Q: The target is an ArsR family transcriptional regulator from the TACK group: MDLEDILSSSCRRKIIKYLAENGPTNIMQLILGIRGKYPQTNAELQILQKEDIILDQHTGRMRIIRLNKENPNTNLVLQALKLLNSGKNKNKLQK

The starting binder is a nanobody: EVQLVESGGGLVQAGGSLRLSCVASGITISNSILAWYRQPPGNERDWVATIIGGYLFYADSVKGRFTVSRDNAKNTLYLQMNSLEPEDTATYYCWDHKANIWGQGTLVTVSS

Computed backbone of the complex, before any changes:
């Protein structure tokens, strides 16, 4: 998926924002934090994992979700979200 | 074939300046989403700066000291590094989003 497609879902945008603000998070805390539902959130997590934006770690009874910060596309997605949502000028180019 | 070649690294004393270059071929820099990353010795690669269209983003650790610019006629991305600190010592890489490729890197060493 390209950058525009990754950001097209409000659920995916909420997931990414939550993880950026809170760091590694268990699945139930994530669902509560974005006021989501398990089936939709789980489906979106599978998409984000396929795109290498998140890491979905199952350890015993715990399922921990985190951003994949080793993938430069993860940082790019975060920067694009800032442009879409804040509207604040981030060091405007001299254009 | 897309290629990125970094240059301009070297030894510099703390407080000094360097300008890094990333020369691109196979892409047009004016239409590209590009970033600078750095890898300190023995550490993971860290994000430094990104250019998306007309917008610039900087890591907090380099804001006010580093500036990204480009020269479309030379198809070159620049990183101007001022007020360098020993913690800026790293191999610096440029990265192209579309091709998902890295340059070979250029080493910057900042001595105290």
């Amino acid at each position: 998926m390209d950058l525009e497609d990754i950001l097209s879902s409000s659920c995916r945008r909420k997931i990414i924002k939550y993880l950026a603000e809170n760091g590694p998070t268990n699945i139930m805390q994530l669902i509560l934090g974005i006021r989501g539902k398990y089936p939709q959130t789980n489906a979106e997590l599978q998409i984000l994992q396929k795109e290498d934006i998140i890491l979905d770690q199952h350890t015993g009874r715990m399922r921990i979700i985190r951003l994949n910060k080793e993938n430069p596309n993860t940082n790019l997605v975060l920067q694009a979200l800032k442009l879409l949502n804040s509207g604040k000028n981030k060091n405007k180019l001299q254009k | 074939e897309v290629q990125l070649v970094e240059s301009g690294g070297g030894l510099v004393q703390a407080g000094g300046s360097l300008r890094l270059s990333c020369v691109a071929s196979g892409i047009t820099i004016s239409n590209s989403i590009l970033a600078w990353y750095r890898q300190p010795p023995g550490n993971e690669r860290d994000w430094v700066a990104t250019i998306i269209g007309g917008y610039l983003f900087y890591a907090d650790s380099v804001k006010g000291r580093f500036t990204v610019s480009r020269d479309n006629a030379k198809n070159t991305l620049y990183l101007q590094m001022n007020s360098l600190e020993p913690e800026d010592t790293a191999t610096y890489y440029c990265w192209d989003h579309k091709a998902n490729i890295w340059g070979q890197g250029t080493l910057v060493t900042v001595s105290s």

Where do they meet?

A: Mainly along a helical stretch of the target, at Pro72, Asn73, Asn75, Leu76, Gln79 and Leu83. All three CDR loops and several framework residues take part. Every structure and effect described here comes from a computed prediction of the interface, not from measurement. Numbering is sequential along each chain rather than by an antibody scheme.

Q: What do p.Ile33Leu and p.Ile52Tyr do to the binder?

A: They are predicted to diminish binding. Ile33 in CDR1 and Ile52 in CDR2 both rest on target Leu76, and the variant has no reliable placement. A reshaped side chain and a bulky ring may crowd that leucine. Only improvements are carried forward, so the starting design remains the parent sequence.

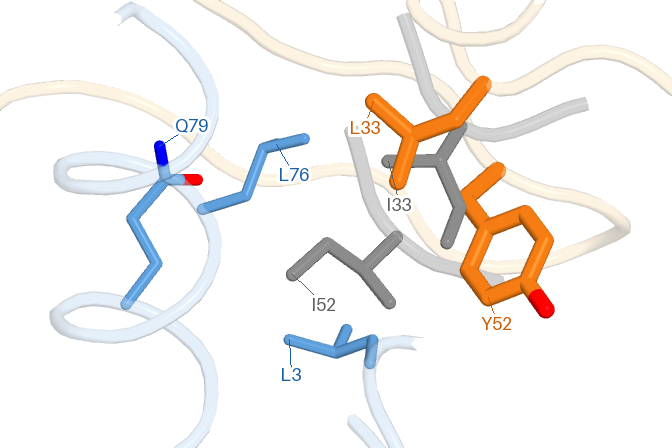
Binder p.Ile33Leu and p.Ile52Tyr near target Leu76 and Gln79, with old side chains gray, new ones orange and target residues blue. Dashes in these pictures mark polar contacts in a single prediction; the text counts only contacts that most of the models share.

Q: And p.Ile51Val, p.Trp95Tyr and p.His97Asn?

A: That combination is expected to hurt. In CDR3, Trp95 lies against target Pro72 and Asn73, while His97 hydrogen-bonds to target Asn73 and touches Leu76. Binder Ile51 has no steady contact. The variant's position is uncertain, and no single substitution can be blamed.

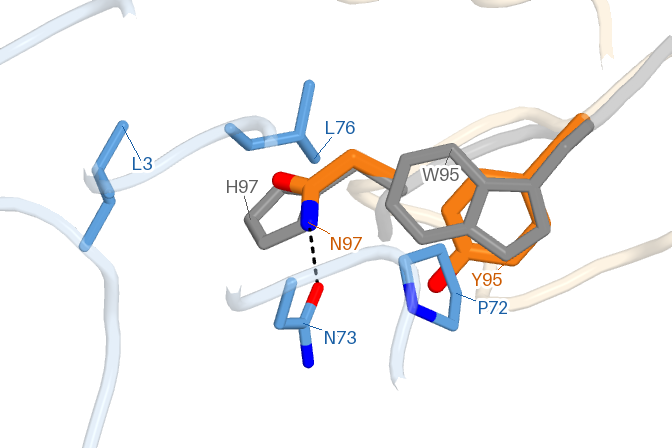
Binder p.His97Asn and p.Trp95Tyr near target Pro72, Asn73 and Leu76.

Q: What about p.Ile33Val with p.Tyr55Phe?

A: This variant is predicted to be damaging. It trims a carbon beside target Leu76 and takes the hydroxyl off the CDR2 ring touching target Leu83. No dependable complex emerges to show which loss matters.

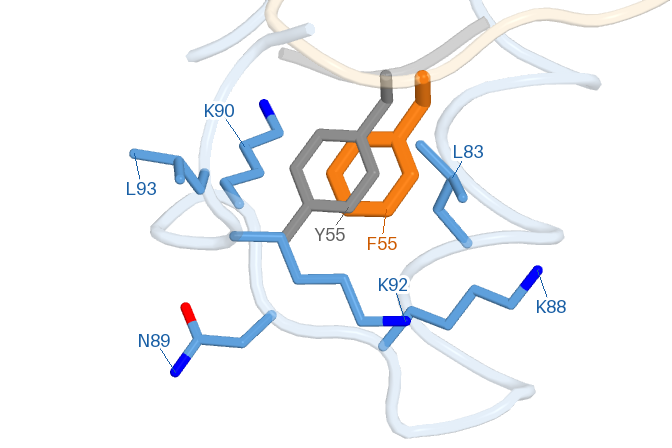
Binder p.Tyr55Phe near target Leu83 and Leu93.

Q: How do p.Gly53Met and p.Gly54Trp fare?

A: They are predicted to be tolerated, with essentially no change, and the parent sequence stays. Neither CDR2 position touches the target steadily before or after, which may explain why the bulk matters little.

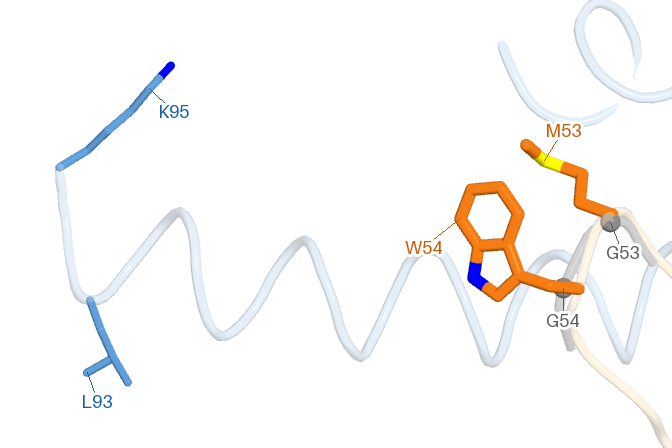
Binder p.Gly53Met and p.Gly54Trp with target Leu93 and Lys95.

Q: And p.Gly54Ala with p.Phe57Asp?

A: The pair is expected to hurt. Phe57 in CDR2 covers target Gln79 and Leu83, and the variant cannot be placed confidently. Since position 54 can accept tryptophan, the likelier cause is swapping a nonpolar ring for a charge beside leucine.

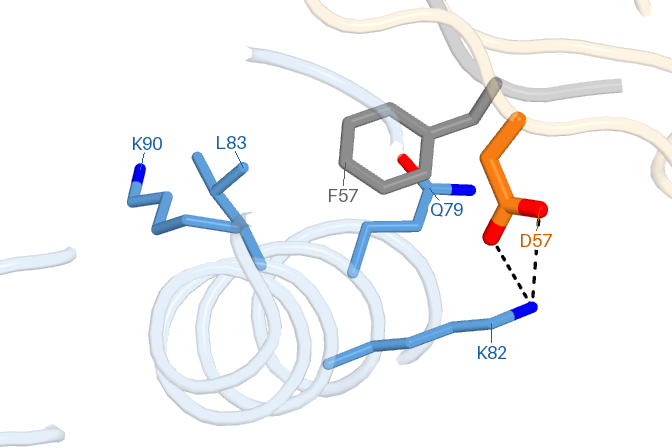
Binder p.Phe57Asp near target Gln79, Lys82 and Leu83.

Q: What happens with p.Ile52Met and p.Tyr55His?

A: They are predicted to boost binding, and both enter the parent sequence. Where Ile52 touches only target Leu76, Met52 also reaches Gln79 and Ala80. His55 keeps the contact with target Leu83, and binder Trp95 gains one with target Leu76. Methionine's long, flexible chain plausibly follows the helix better, though neither substitution is tested alone.

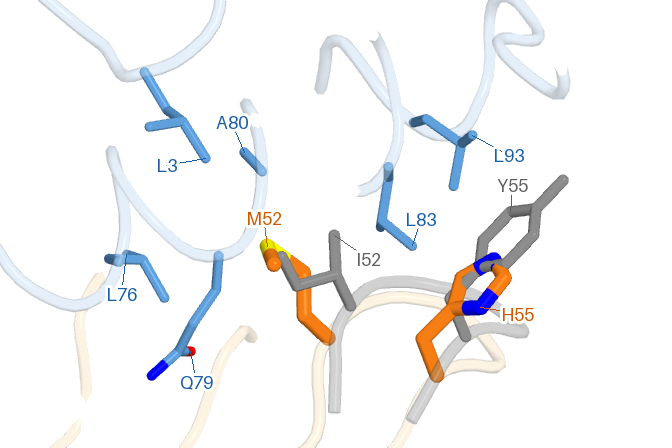
Binder p.Ile52Met and p.Tyr55His near target Leu76, Gln79, Ala80 and Leu83.

Q: And p.Ile33Ala?

A: It is expected to help, and it is kept. Alanine touches target Leu76 just as isoleucine does. The contacts don't explain the gain, though a smaller side chain may leave more room around that leucine.

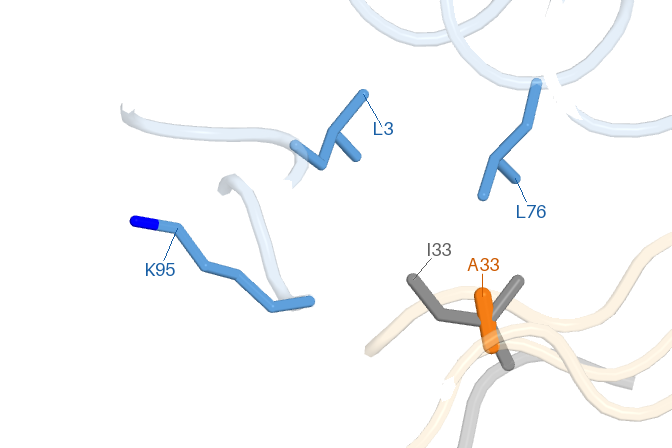
Binder p.Ile33Ala near target Leu3 and Leu76.

Q: What of p.Thr50His with p.Phe57Ser?

A: These are predicted to diminish binding sharply. Thr50 in CDR2 hydrogen-bonds to target Gln79, which binder Phe57 also touches. The variant has no settled position, perhaps because both of those partners change at once.

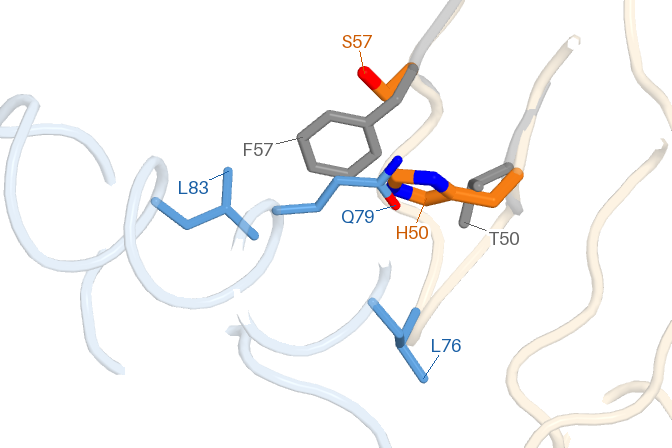
Binder p.Thr50His and p.Phe57Ser, laid onto the parent's pose, near target Leu76, Gln79 and Leu83.

Q: And p.Phe57Pro?

A: Proline is predicted to be damaging. It loses target Leu83 and only grazes Gln79, presumably because its small ring lacks phenylalanine's reach.

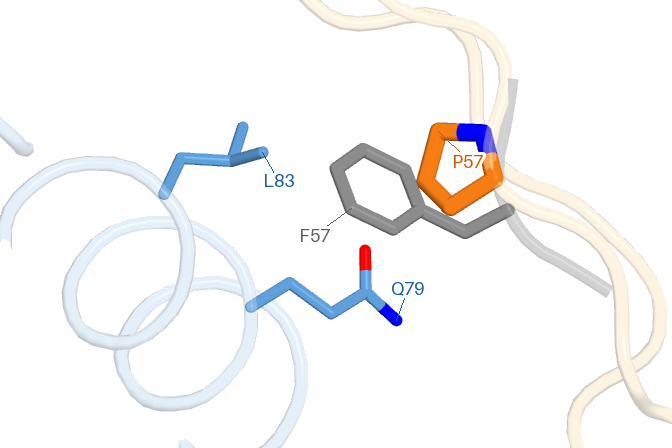
Binder p.Phe57Pro near target Gln79 and Leu83.

Q: How about p.Ala33Ser, p.His55Gln and p.Phe57Gly?

A: Together they are expected to hurt badly. The variant puts a hydroxyl where alanine meets target Leu76 and removes both rings that touch target Leu83. Lost nonpolar packing is a reasonable guess, but there is no trustworthy arrangement to inspect.

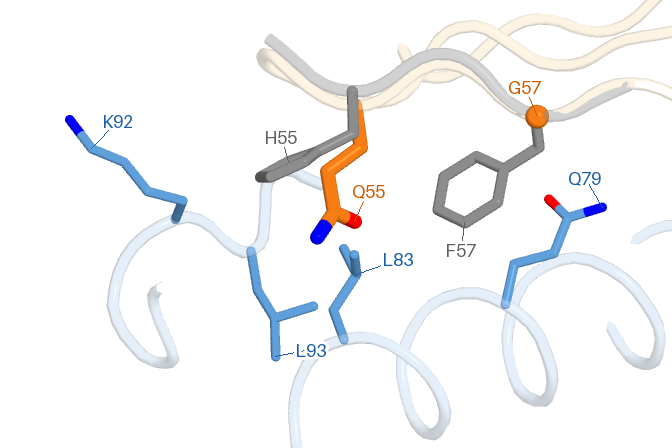
Binder p.Phe57Gly and p.His55Gln, laid onto the parent's pose, near target Gln79 and Leu83.

Q: And p.Gly53Asn with p.Phe57Tyr?

A: This pair is predicted to be highly damaging. Gly53 has no steady contact to lose, while tyrosine adds a hydroxyl to the ring lying on target Gln79 and Leu83. The binder's placement becomes unclear.

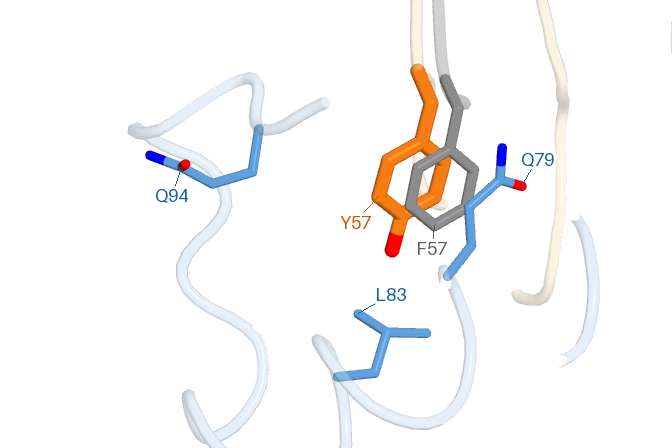
Binder p.Phe57Tyr near target Gln79, Leu83 and Gln94.

Q: What do p.His55Tyr and p.His97Leu do?

A: They are predicted to diminish binding greatly. Tyrosine restores the starting residue beside target Leu83, and leucine's side chain cannot replace His97's hydrogen bond to target Asn73. Either could contribute, and the modelled complex is too uncertain to say.

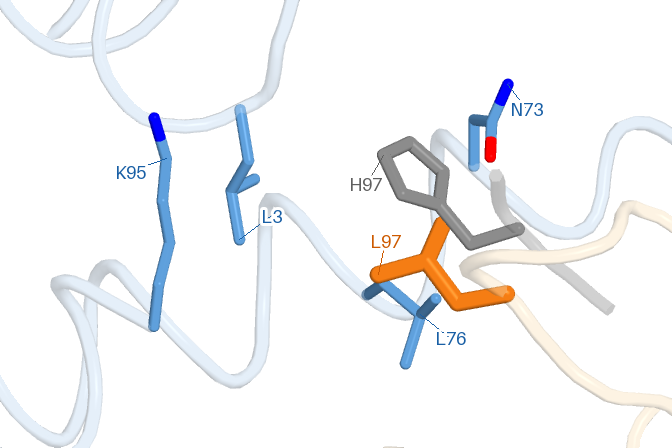
Binder p.His97Leu near target Leu3, Asn73 and Leu76.

Q: What about p.Phe57Tyr alone?

A: It is expected to hurt severely. One added hydroxyl leaves the binder without a reliable position, so the earlier pair's result needs no contribution from p.Gly53Asn. The fit against target Gln79 and Leu83 may offer that group neither room nor a hydrogen-bond partner.

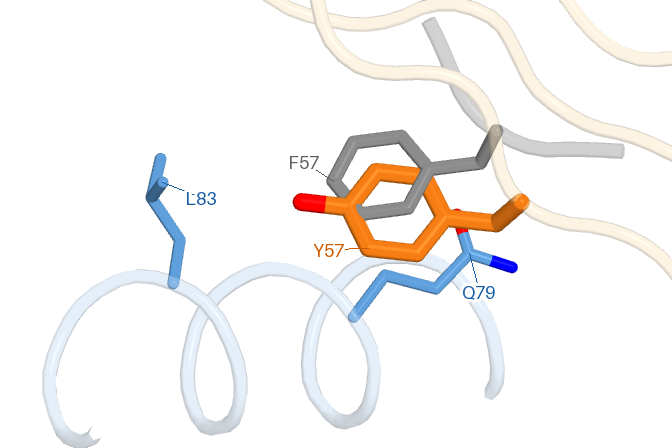
Binder p.Phe57Tyr near target Gln79 and Leu83.

Q: And p.Asn31Thr, p.Ser32Trp and p.Thr50Ser?

A: That variant is predicted to be very damaging. The two CDR1 positions have no steady contacts in the parent sequence, whereas Thr50 both touches and hydrogen-bonds to target Gln79. Losing threonine's methyl group could matter, or tryptophan could distort CDR1. With no credible placement, the cause stays open.

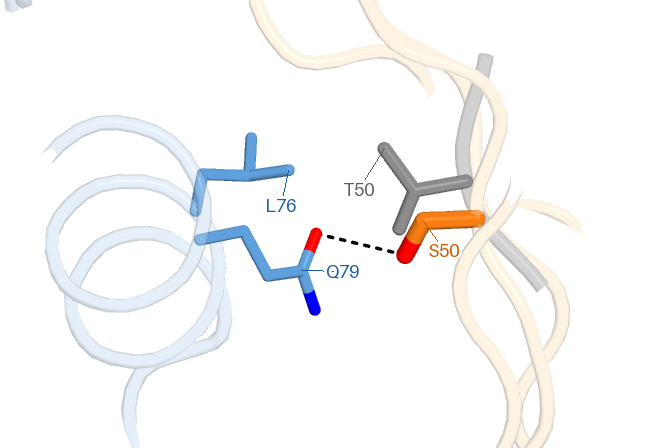
Binder p.Thr50Ser near target Leu76 and Gln79.

Q: How do p.His97Asn, p.Lys98Arg and p.Asn100Ala fare?

A: They are predicted to be advantageous, and all three join the parent sequence. Asn97 touches target Leu3 instead of Leu76, and its hydrogen bond to target Asn73 now involves backbone. Arg98 newly brushes target Asp2, while position 100 still just skims target Asn73. Binder Trp95 trades its contact with target Leu76 for a hydrogen bond to Asn73, and binder Thr50 picks up that leucine. CDR3 seems to resettle as a whole. Asn97 also appears in an earlier, unfavorable variant, so its value may depend on context.

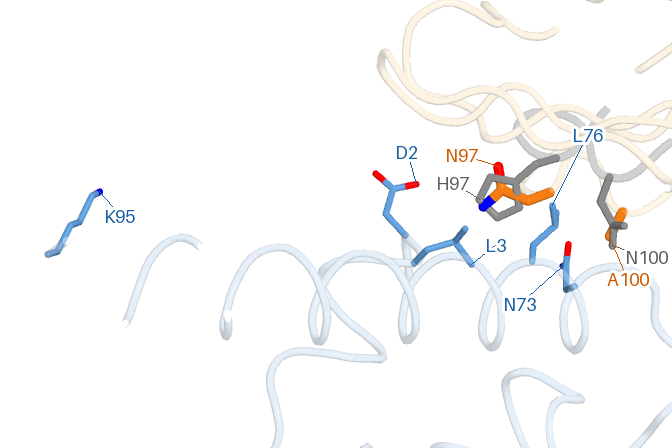
Binder p.His97Asn and p.Asn100Ala near target Asp2, Leu3 and Asn73.

Q: And p.Thr28Ser with p.Asn31Gly?

A: These CDR1 substitutions are expected to help, and both are kept. Position 28 has no steady contact either way, Gly31 gains a faint one with target Asp2, and binder Met52 now extends to target Leu83. The benefit may be indirect, perhaps through a more flexible loop.

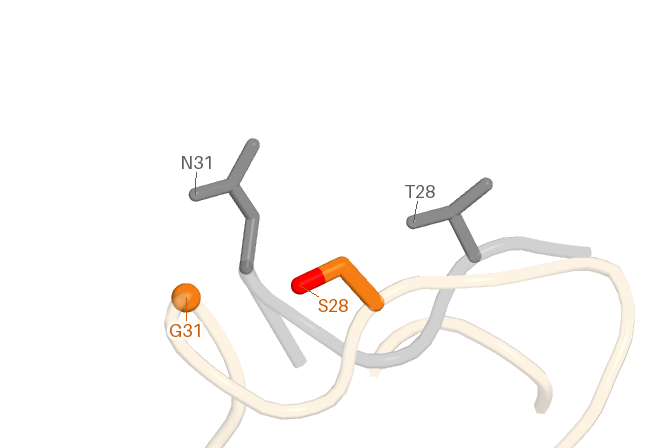
Binder p.Asn31Gly and p.Thr28Ser, with no target residue close enough to draw.

Q: What about p.Arg98His?

A: It is predicted to diminish binding strongly. Both side chains only graze target Asp2, so the contacts don't explain the drop. Arginine's positive charge may favor that aspartate in a way the mostly neutral histidine cannot.

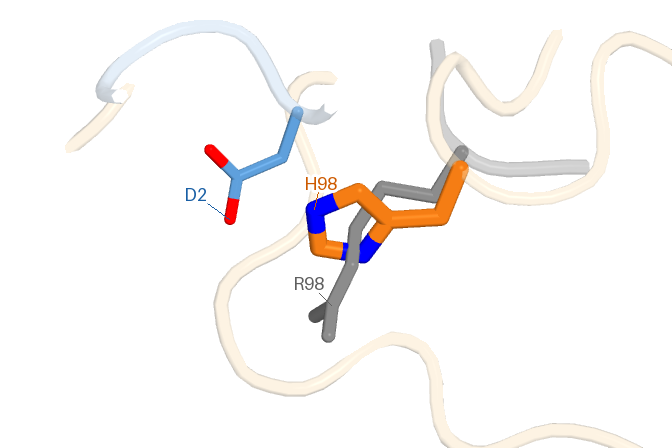
Binder p.Arg98His near target Asp2.

Q: Which design comes out best overall?

A: The one carrying p.Thr28Ser, p.Asn31Gly, p.Ile33Ala, p.Ile52Met, p.Tyr55His, p.His97Asn, p.Lys98Arg and p.Asn100Ala. It is predicted to bind far better than the starting design, with a confidently modelled interface. Its sequence is: EVQLVESGGGLVQAGGSLRLSCVASGISISGSALAWYRQPPGNERDWVATIMGGHLFYADSVKGRFTVSRDNAKNTLYLQMNSLEPEDTATYYCWDNRAAIWGQGTLVTVSS

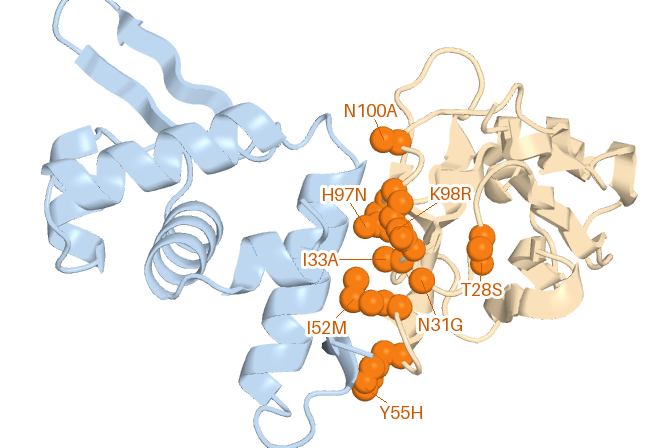
The whole final complex, with the target pale blue, the binder pale orange and side chains that differ from the start as orange spheres.

Q: So what does this target want from a binder?

A: The predictions favor close, largely nonpolar packing along target Leu76, Gln79, Ala80 and Leu83. The binder supplies it with a small Ala33, a flexible Met52 touching all four, and the rings of His55 and Phe57, while Thr50 hydrogen-bonds to target Gln79.

Aromatic side chains carry much of the rest. Binder Tyr37, Trp95 and Trp102 gather around target Pro72, and binder Trp47 lies on target Gln79. Polar contacts suit CDR3, where Trp95 and Asn97 hydrogen-bond to target Asn73. In the final design, binder Asn97 also bonds to target Asp2.

The predictions argue against histidine in place of binder Arg98 and, most consistently, against replacing Phe57. Every variant that changes that ring, even to tyrosine, is expected to bind less well.